# Minibinder mutants against a putative Caenispirillum nitroreductase

The target was a putative NAD(P)H nitroreductase from Caenispirillum.

Target sequence: MSSDNGLIDIILSRSSVAPRRLGPPGPSAAQIDTLIACALTAPDHGAIRPWRFLRVPAEHRDTLAEAFVAAKLEVEPEASEVAIERARKKAHKEPETIVVIFRPQPDHPVVPVQEQAMSVGAACENILLAAEAMGFGGMLLSGAEVTTQALRRTFHLEDGEELVGFIGIGTIVNPPGPKDRPAVADHLADWVP

Starting minibinder: GKTLEEKLSDVIDKFQLDQIPYDSIENDDKKEIKEELKDILKQIKEEGLEEELKNDLKIVKDV

Here is the predicted structure of the unmutated complex.
């Protein structure tokens, strides 16, 4: 559909790009600042700012690799050497990684935790859309490791904070094929009292 | 050379199946994953390795 609105075109065309399809360069430091600025505009009832973000510097990726190994062994204490090495490789999949942390106020007098979590989701989508607009590919990833004590220690999570996952961002070196999208009619109806 | 465990792990690693994307796996990947896993899973069953590899098999169960 031809559109006068470049933003709508970006939203309609955006598709997550798996880290194996990404390579250098990742976004520059200034571009990462811009990506986070976009995240911070997400709707946020009560101005709670229930998020924090960490960039993983390249010089710390070997340390992150060992953190993924520790997380794997926490989940699977009998993991084979093959499974351990696979966990180690996770730290080196994409050129830039943004760690997404949820910072709820569970006793907020007005805003329930569900709304706060929705704000983090909106912030993440803003990052993915902005990365697309800059010409990068990105994907938000989670896994069994995000609930481990190993990764809580690694990212210095405070009591009550939750690791959401990781946004991998980079130059698209192997574009994905088109994705099937659900039909509007399956998700929109007139309200009938 | 590679063992069945290494072959299975290579597929898991290539397609990051041990991570949970906030998006669906694209259709071309679904086809490729199924093709690469078919022979590996058959051989694992034939060699009786299901219990030894149960954790990695669980990762690929619903692909």
């Amino acid at each position: 559909m031809s559109s006068d609105n470049g933003l709508i075109d970006i939203i309609l065309s955006r598709s997550s790009v798996a880290p194996r399809r990404l390579g250098p360069p990742g976004p520059s430091a200034a571009q990462i600042d811009t990506l986070i600025a976009c995240a911070l505009t997400a709707p946020d009832h009560g101005a709670i700012r229930p998020w924090r973000f960490l960039r993983v510097p390249a010089e710390h990726r070997d340390t992150l690799a060992e953190a993924f190994v520790a997380a794997k062994l926490e989940v699977e204490p009998e993991a084979s050497e093959v499974a351990i090495e696979r966990a180690r490789k996770k730290a080196h999949k994409e050129p830039e990684t943004i760690v997404v942390i949820f910072r709820p106020q569970p006793d907020h007098p007005v805003v329930p935790v569900q709304e706060q979590a929705m704000s983090v989701g909106a912030a993440c989508e803003n990052i993915l859309l902005a990365a697309e607009a800059m010409g990068f590919g990105g994907m938000l990833l989670s896994g069994a490791e995000v609930t481990t004590q190993a990764l809580r220690r690694t990212f210095h999570l405070e009591d009550g904070e939750e690791l959401v996952g990781f946004i991998g961002i980079g130059t698209i070196v192997n574009p994905p094929g088109p994705k099937d999208r659900p039909a509007v009619a399956d998700h929109l109806a007139d309200w009938v009292p | 050379g590679k063992t069945l465990e290494e072959k299975l792990s290579d597929v898991i690693d290539k397609f990051q199946l041990d991570q949970i994307p906030y998006d669906s796996i694209e259709n071309d990947d679904k086809k490729e994953i199924k093709e690469e896993l078919k022979d590996i899973l058959k051989q694992i069953k034939e060699e009786g390795l299901e219990e030894e590899l149960k954790n990695d098999l669980k990762i690929v169960k619903d692909v």

All structures and changes in binding described here were computed predictions, with no measurement to confirm them.

## 1. Glutamate 5 to glycine

Replacing glutamate 5 with glycine in the binder's first helix was expected to reduce affinity sharply. Glu5 had hydrogen-bonded to target Ser80 and rested against target Val82, whereas glycine only grazed Val82. Binder Asp18 also lost its salt bridge to target Lys90, although binder Asp13 gained one to target Lys89. Glycine has no side chain and tends to destabilize helices, and either could have contributed. The starting design remained the running best.

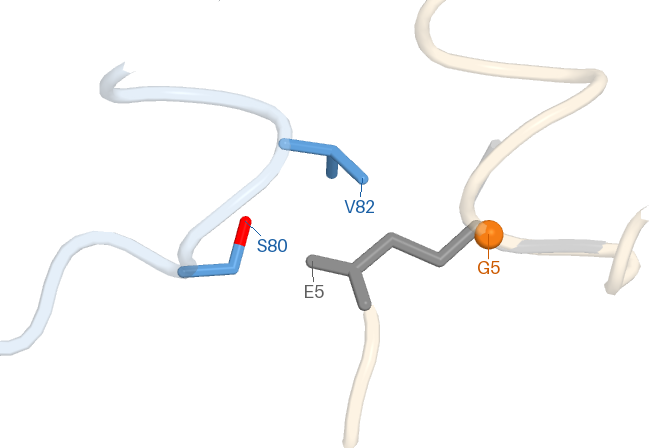
Glutamate 5 to glycine near target Ser80 and Val82, with the old side chain in gray, the new one in orange and target residues in blue. The close-ups each come from a single predicted structure, whose polar contacts are dashed; some don't hold up in repeat predictions, and the text doesn't count them.

## 2. Phenylalanine 15 to asparagine

With phenylalanine 15 changed to asparagine, the mutant was predicted to bind far worse. Late in the first helix, Phe15 had lain against target Arg20, which the smaller, polar asparagine hardly reached. Binder Glu26 also lost its salt bridge to target Arg21. An aromatic ring offers a broad surface for an arginine side chain, and its loss probably mattered. Phe15 was kept.

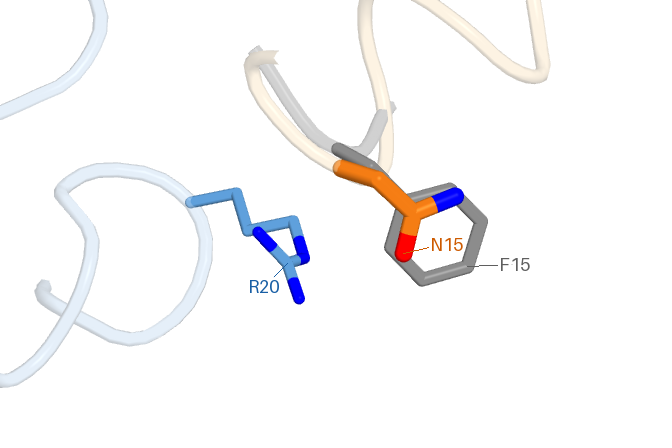
Phenylalanine 15 to asparagine, shown with target Arg20.

## 3. Glutamine 16 to serine and isoleucine 33 to alanine

Together, glutamine 16 to serine and isoleucine 33 to alanine were expected to enhance affinity. In the loop after the binder's first helix, Gln16 had leaned on target Pro19, while Ser16 instead hydrogen-bonded to target Lys93. Position 33, in the second helix, made no lasting target contact with either side chain. Binder Glu32 gained a salt bridge to target Arg20, but binder Glu26 and Asn27 lost contacts. Neither replacement could be credited alone, and both entered the running best.

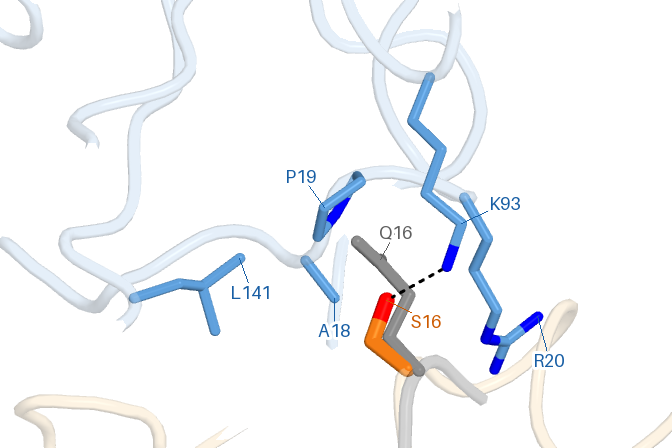
Glutamine 16 to serine among target Ala18, Pro19, Arg20, Lys93 and Leu141.

## 4. Aspartate 29 to asparagine

Aspartate 29 to asparagine was predicted to be tolerated, with binding about the same as for the running best. From the binder's second helix, Asp29 had formed salt bridges with target Arg20 and Arg21. Asparagine, similar in shape but neutral, hydrogen-bonded to Arg20. Binder Glu26 now paired with both arginines, which may have offset the missing charge. The replacement was not carried forward.

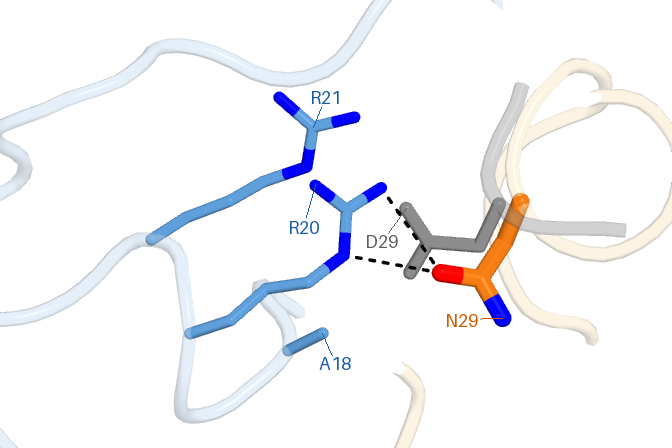
Aspartate 29 to asparagine beside target Ala18, Arg20 and Arg21.

## 5. Isoleucine 25 to leucine

Changing isoleucine 25 to leucine was predicted to boost binding. This loop residue had only brushed target Lys179, and leucine had no persistent contact at all, so its own contacts did not explain the result. The surroundings shifted, however. Binder Ile20 traded its contacts with target Ser142 for packing against target Met139, while binder Gln19 settled against Ser142. Binder Lys14 came to lie on target Arg20, and binder Asp18 lost its salt bridge to target Arg86. Leucine, unbranched at the beta carbon, may have let the loop sit differently. This mutant became the running best.

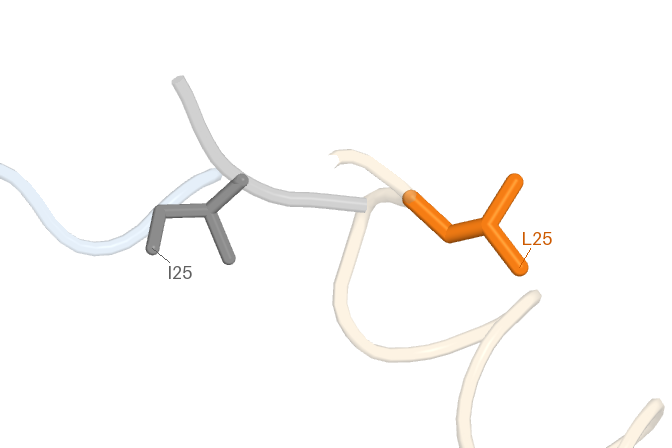
Isoleucine 25 to leucine, with the old binder superimposed on the new pose and no target residue near enough to draw.

## 6. Glutamine 19 to valine

The glutamine 19 to valine mutant was expected to be a much weaker binder. Gln19 had stretched from the binder's loop across target Lys90, Leu141 and Ser142, and valine retained only Leu141. Neighboring binder Ile20 also came off target Met139 and Leu141, though it regained a backbone hydrogen bond with Ser142. A short, branched side chain seemed unable to span this partly polar patch. Gln19 stayed.

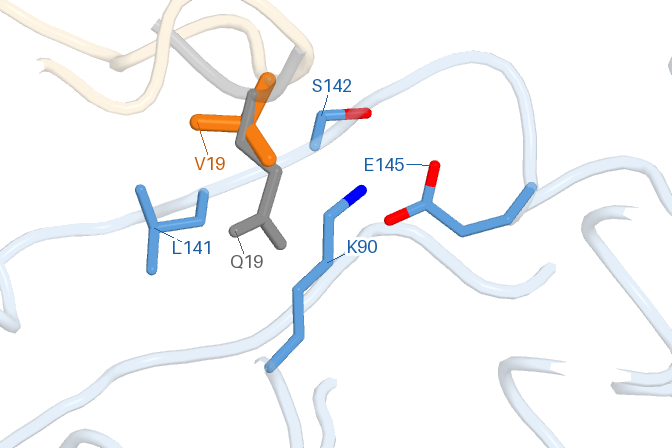
Glutamine 19 to valine among target Lys90, Leu141, Ser142 and Glu145.

## 7. Aspartate 56 to alanine

Aspartate 56 to alanine, in the binder's third helix, was predicted to be highly damaging. Asp56 had formed a salt bridge with target Arg86, whereas alanine had no stable contact with the target. Binder Asn55 lost its hydrogen bond and packing with target Glu76, and binder Asp62 ended up near that like-charged residue. The salt bridge probably helped to position this helix, and the running best kept it.

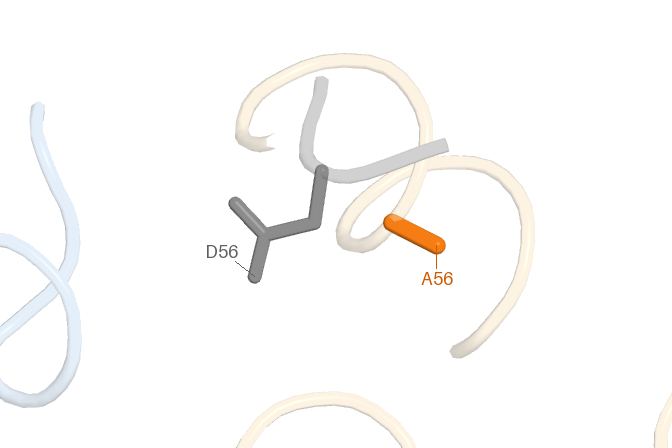
Aspartate 56 to alanine, with the old binder overlaid on the new pose and no target residue within drawing range.

## 8. Aspartate 18 to tyrosine

Exchanging aspartate 18 for tyrosine was expected to reduce affinity greatly. Asp18, in the binder's loop, had paired with target Lys90. The mutant could not be placed reliably on the target, so its contacts were unknown. Tyrosine removed a negative charge and added a bulky ring, and either might have suited this basic site poorly. Asp18 was retained.

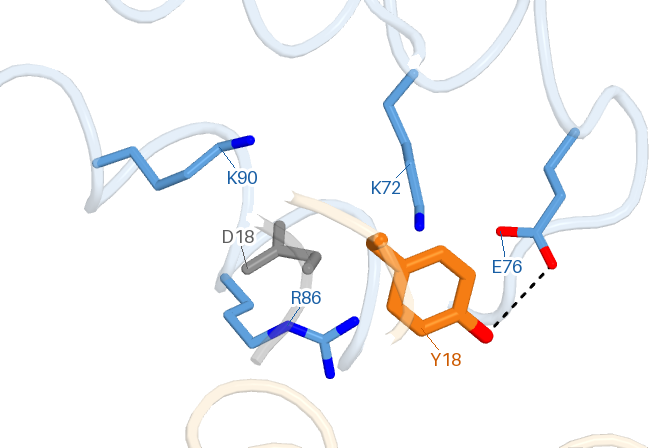
Aspartate 18 to tyrosine, shown with target Lys72, Glu76, Arg86 and Lys90.

## 9. Isoleucine 20 to leucine

With isoleucine 20 replaced by leucine, the design was predicted to bind worse. Ile20 had nestled against Met139 and Leu141 on a target strand, but leucine reached only Met139. Binder Asp18 recovered its salt bridge to target Arg86, without rescuing the mutant. Since the two side chains match in size and are both hydrophobic, the branching of isoleucine probably fitted this surface better. The running best was unchanged.

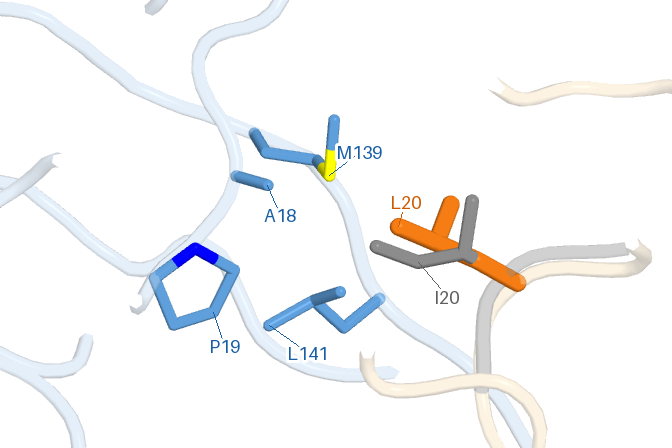
Isoleucine 20 to leucine against target Ala18, Pro19, Met139 and Leu141.

## 10. Glutamate 5 to arginine and aspartate 13 to arginine

Combining glutamate 5 to arginine with aspartate 13 to arginine was predicted to diminish binding. Both sat in the binder's first helix. Arg5 lay against target Ser80 and Val82 but lacked the hydrogen bond to Ser80. Arg13 still touched target Arg86, but lost the salt bridge and backbone hydrogen bond to target Lys93 and brought its positive charge near target Lys89. Repulsion from this basic face was a plausible cause, although the two effects could not be separated. Neither replacement was kept.

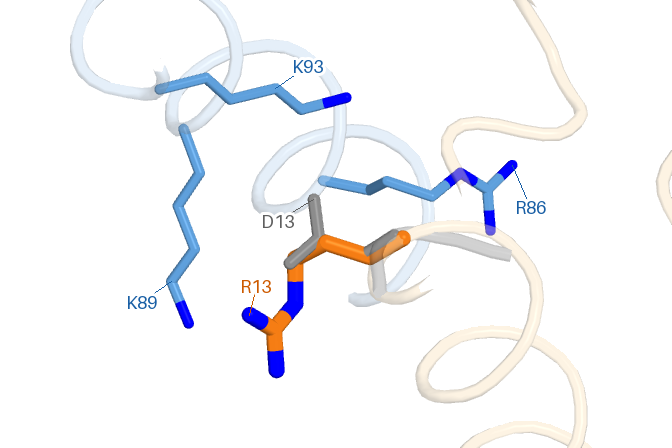
Aspartate 13 to arginine facing target Arg86, Lys89 and Lys93.

## 11. Glutamate 26 to aspartate

Shortening glutamate 26 to aspartate was predicted to be advantageous. Like Glu26, this loop aspartate formed a salt bridge with target Arg21 and rested on target Pro176. The gains lay elsewhere: binder Asn27 hydrogen-bonded to the backbone of target Pro178, and the backbones of binder Gln19 and target Ser142 formed a hydrogen bond. Holding the same charge on a shorter side chain may have seated the loop more snugly. Asp26 joined the running best.

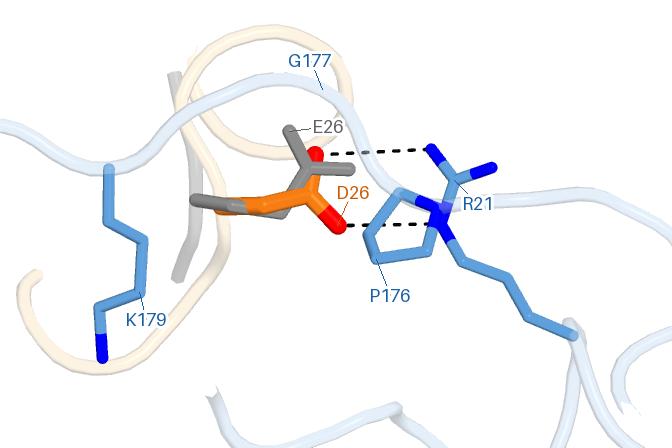
Glutamate 26 to aspartate near target Arg21, Pro176, Gly177 and Lys179.

## 12. Glutamate 5 to methionine and isoleucine 12 to glutamate

A mutant carrying glutamate 5 to methionine and isoleucine 12 to glutamate was expected to be a far weaker binder. In the binder's first helix, Glu5 had engaged target Ser80 and Val82, and Ile12 had pressed against target Arg86. No dependable pose emerged for the mutant. Methionine is a poor hydrogen-bonding partner for serine, and glutamate put a charge where hydrophobic packing had been, so either could have been responsible. Both were discarded.

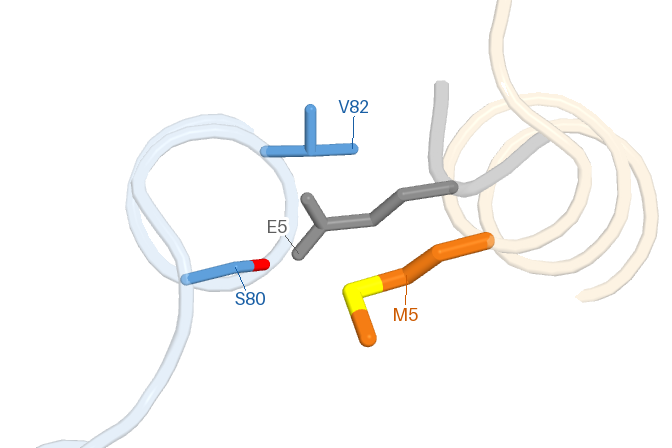
Glutamate 5 to methionine next to target Ser80 and Val82.

## 13. Aspartate 29 to histidine

Aspartate 29 to histidine was predicted to diminish binding severely. Asp29 had bridged target Arg20 and Arg21, and the mutant's position on the target was too uncertain to assign contacts. Neutral asparagine had been tolerated here in an earlier design, so loss of charge alone seemed an insufficient explanation. The larger ring may have fitted badly beside the arginines. Asp29 remained.

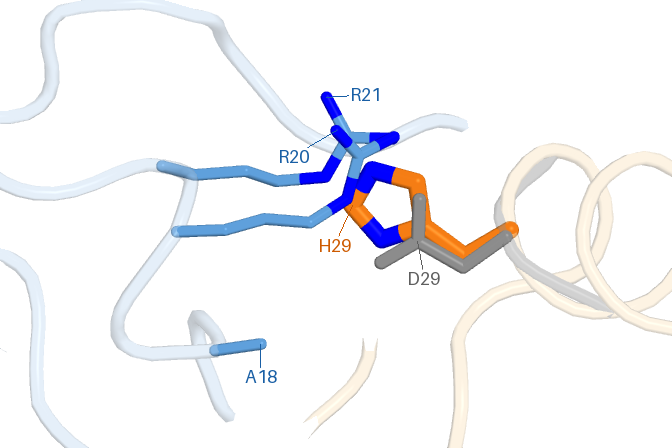
Aspartate 29 to histidine near target Ala18, Arg20 and Arg21, with the mutant superimposed on the earlier design's pose.

## 14. Aspartate 13 to serine

Replacing aspartate 13 with serine was expected to leave affinity about the same. Binder Ser13 gave up the salt bridge to target Lys93, but kept the backbone hydrogen bond to it and the packing against target Arg86. The salt bridge therefore appeared dispensable. This suggested that any harm from arginine here came from its positive charge or bulk. The running best kept Asp13.

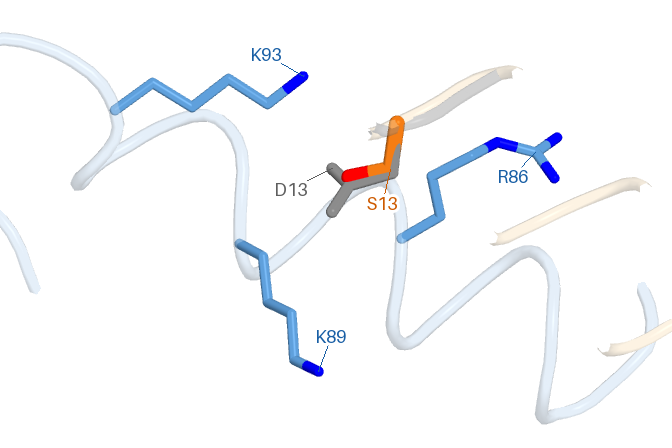
Aspartate 13 to serine, shown with target Arg86, Lys89 and Lys93.

## 15. Aspartate 26 to tryptophan

The aspartate 26 to tryptophan mutant was predicted to bind much worse. Binder Asp26 had paired with target Arg21 and touched target Pro176, whereas the mutant gave no trustworthy pose. Tryptophan is large and uncharged, so the result was consistent with a site preferring a compact acid, as the comparison with glutamate had suggested. The replacement was dropped.

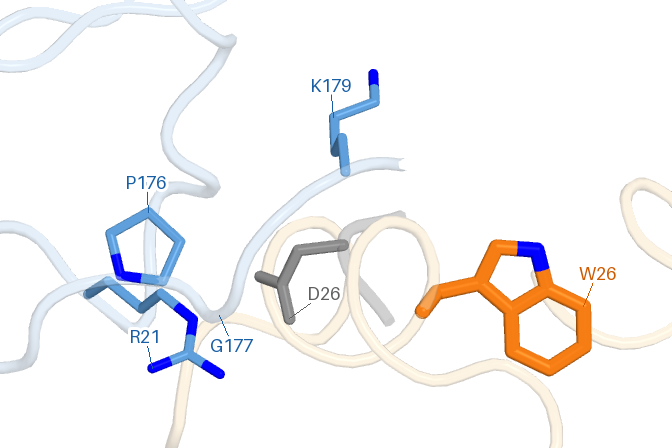
Aspartate 26 to tryptophan near target Arg21, Pro176, Gly177 and Lys179, with the mutant overlaid on the earlier design's pose.

## 16. Glutamate 32 to tyrosine

Changing glutamate 32 to tyrosine was expected to reduce affinity substantially. Glu32, in the binder's second helix, had formed a salt bridge with target Arg20. Tyrosine made only glancing contact with that arginine, and no other contacts changed. Although Arg20 accepted an aromatic partner at binder position 15, it seemed to need an acid from this direction. Glu32 was kept.

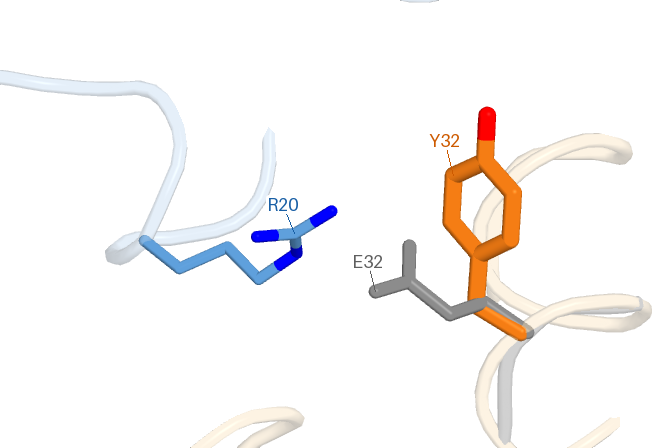
Glutamate 32 to tyrosine beside target Arg20.

## 17. Serine 16 to glutamine

Reverting serine 16 to glutamine was predicted to be tolerated, with little change in binding. Binder Gln16 exchanged serine's hydrogen bond to target Lys93 for packing against Lys93 and target Pro19, and binder Asp18 regained its salt bridge to target Arg86. This cast doubt on serine as the source of the predicted gain in mutant 3, although the surrounding design had since changed. Ser16 stayed in the running best.

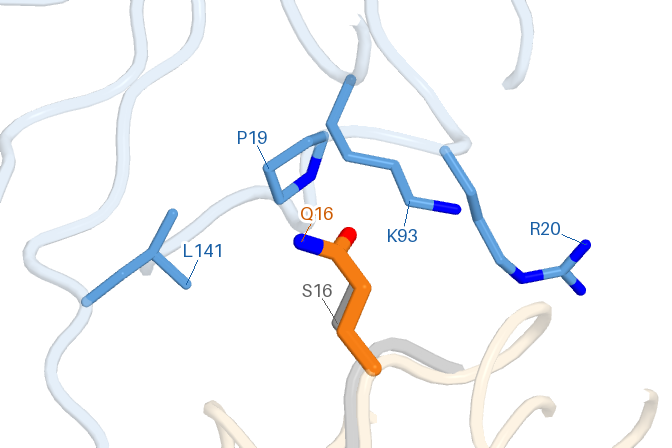
Serine 16 to glutamine among target Pro19, Arg20, Lys93 and Leu141.

## 18. Isoleucine 20 to arginine and aspartate 28 to valine

Isoleucine 20 to arginine, paired with aspartate 28 to valine, was predicted to be severely damaging. Binder Ile20 had packed against target Ala18, Met139 and Leu141. Arginine instead lay along target Ser142 and Gly143, taking over the backbone hydrogen bond to Ser142 from binder Gln19. In the binder's second helix, Asp28 had skimmed target Arg21 and Gly177, and valine rested on Gly177. Leaving the hydrophobic patch was a likely cost, in line with the leucine mutant at position 20, but valine's share was unknown. Neither replacement was adopted.

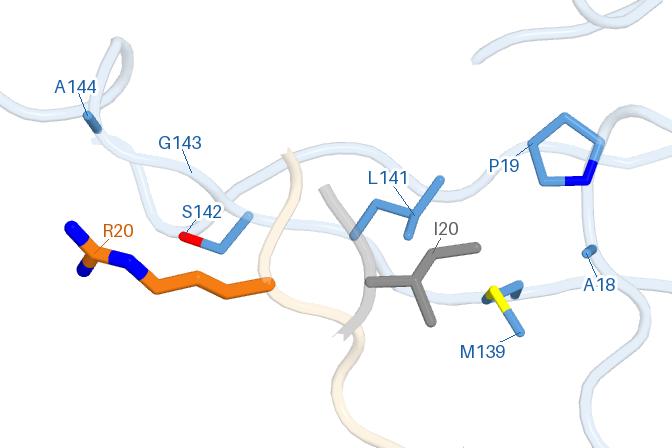
Isoleucine 20 to arginine, with target Ala18, Met139, Leu141, Ser142 and Gly143 among the residues drawn.

## The overall best design

Mutant 11 was the overall best and was predicted to bind far better than the starting design, with a confidently modelled interface. It carried glutamine 16 to serine, isoleucine 25 to leucine, glutamate 26 to aspartate and isoleucine 33 to alanine.

Final sequence: GKTLEEKLSDVIDKFSLDQIPYDSLDNDDKKEAKEELKDILKQIKEEGLEEELKNDLKIVKDV

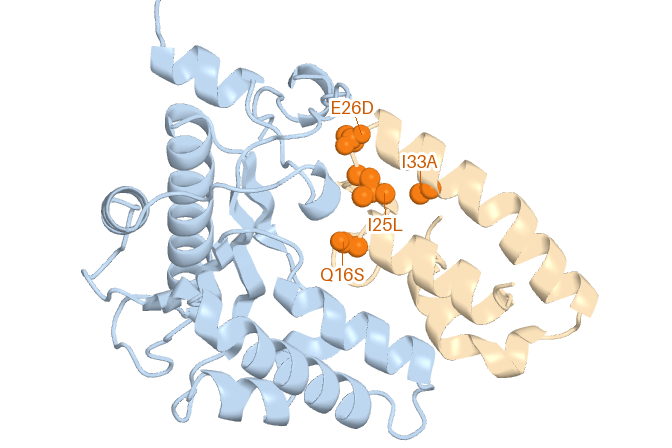
The whole final complex, with the target in pale blue, the binder in pale orange and side chains that differ from the start as orange spheres.

## What the predictions favored

The predictions favored acidic binder residues facing the target's basic side chains: Asp18 at Lys90, Asp26 at Arg21, Glu32 at Arg20 and Asp56 at Arg86. Aspartate was preferred to glutamate at binder position 26, while position 29 accepted either aspartate or asparagine.

Shape also appeared to matter. The favored binder had the ring of Phe15 on target Arg20, the long polar Gln19 across target Lys90, Leu141 and Ser142, and the branched Ile20 on target Ala18, Met139 and Leu141. Its Glu5 met target Ser80 and Val82, and leucine was preferred at position 25 despite lacking a steady contact. Binder positions 13 and 16 were more forgiving, accepting serine and glutamine, respectively.

The predictions argued against rings in place of the acids at binder positions 18, 26, 29 and 32, and against shorter side chains such as those tried at 5, 15, 19 and 56. With less certainty, because they came from paired replacements, they also disfavored arginine at 13 or 20 and a charge at 12.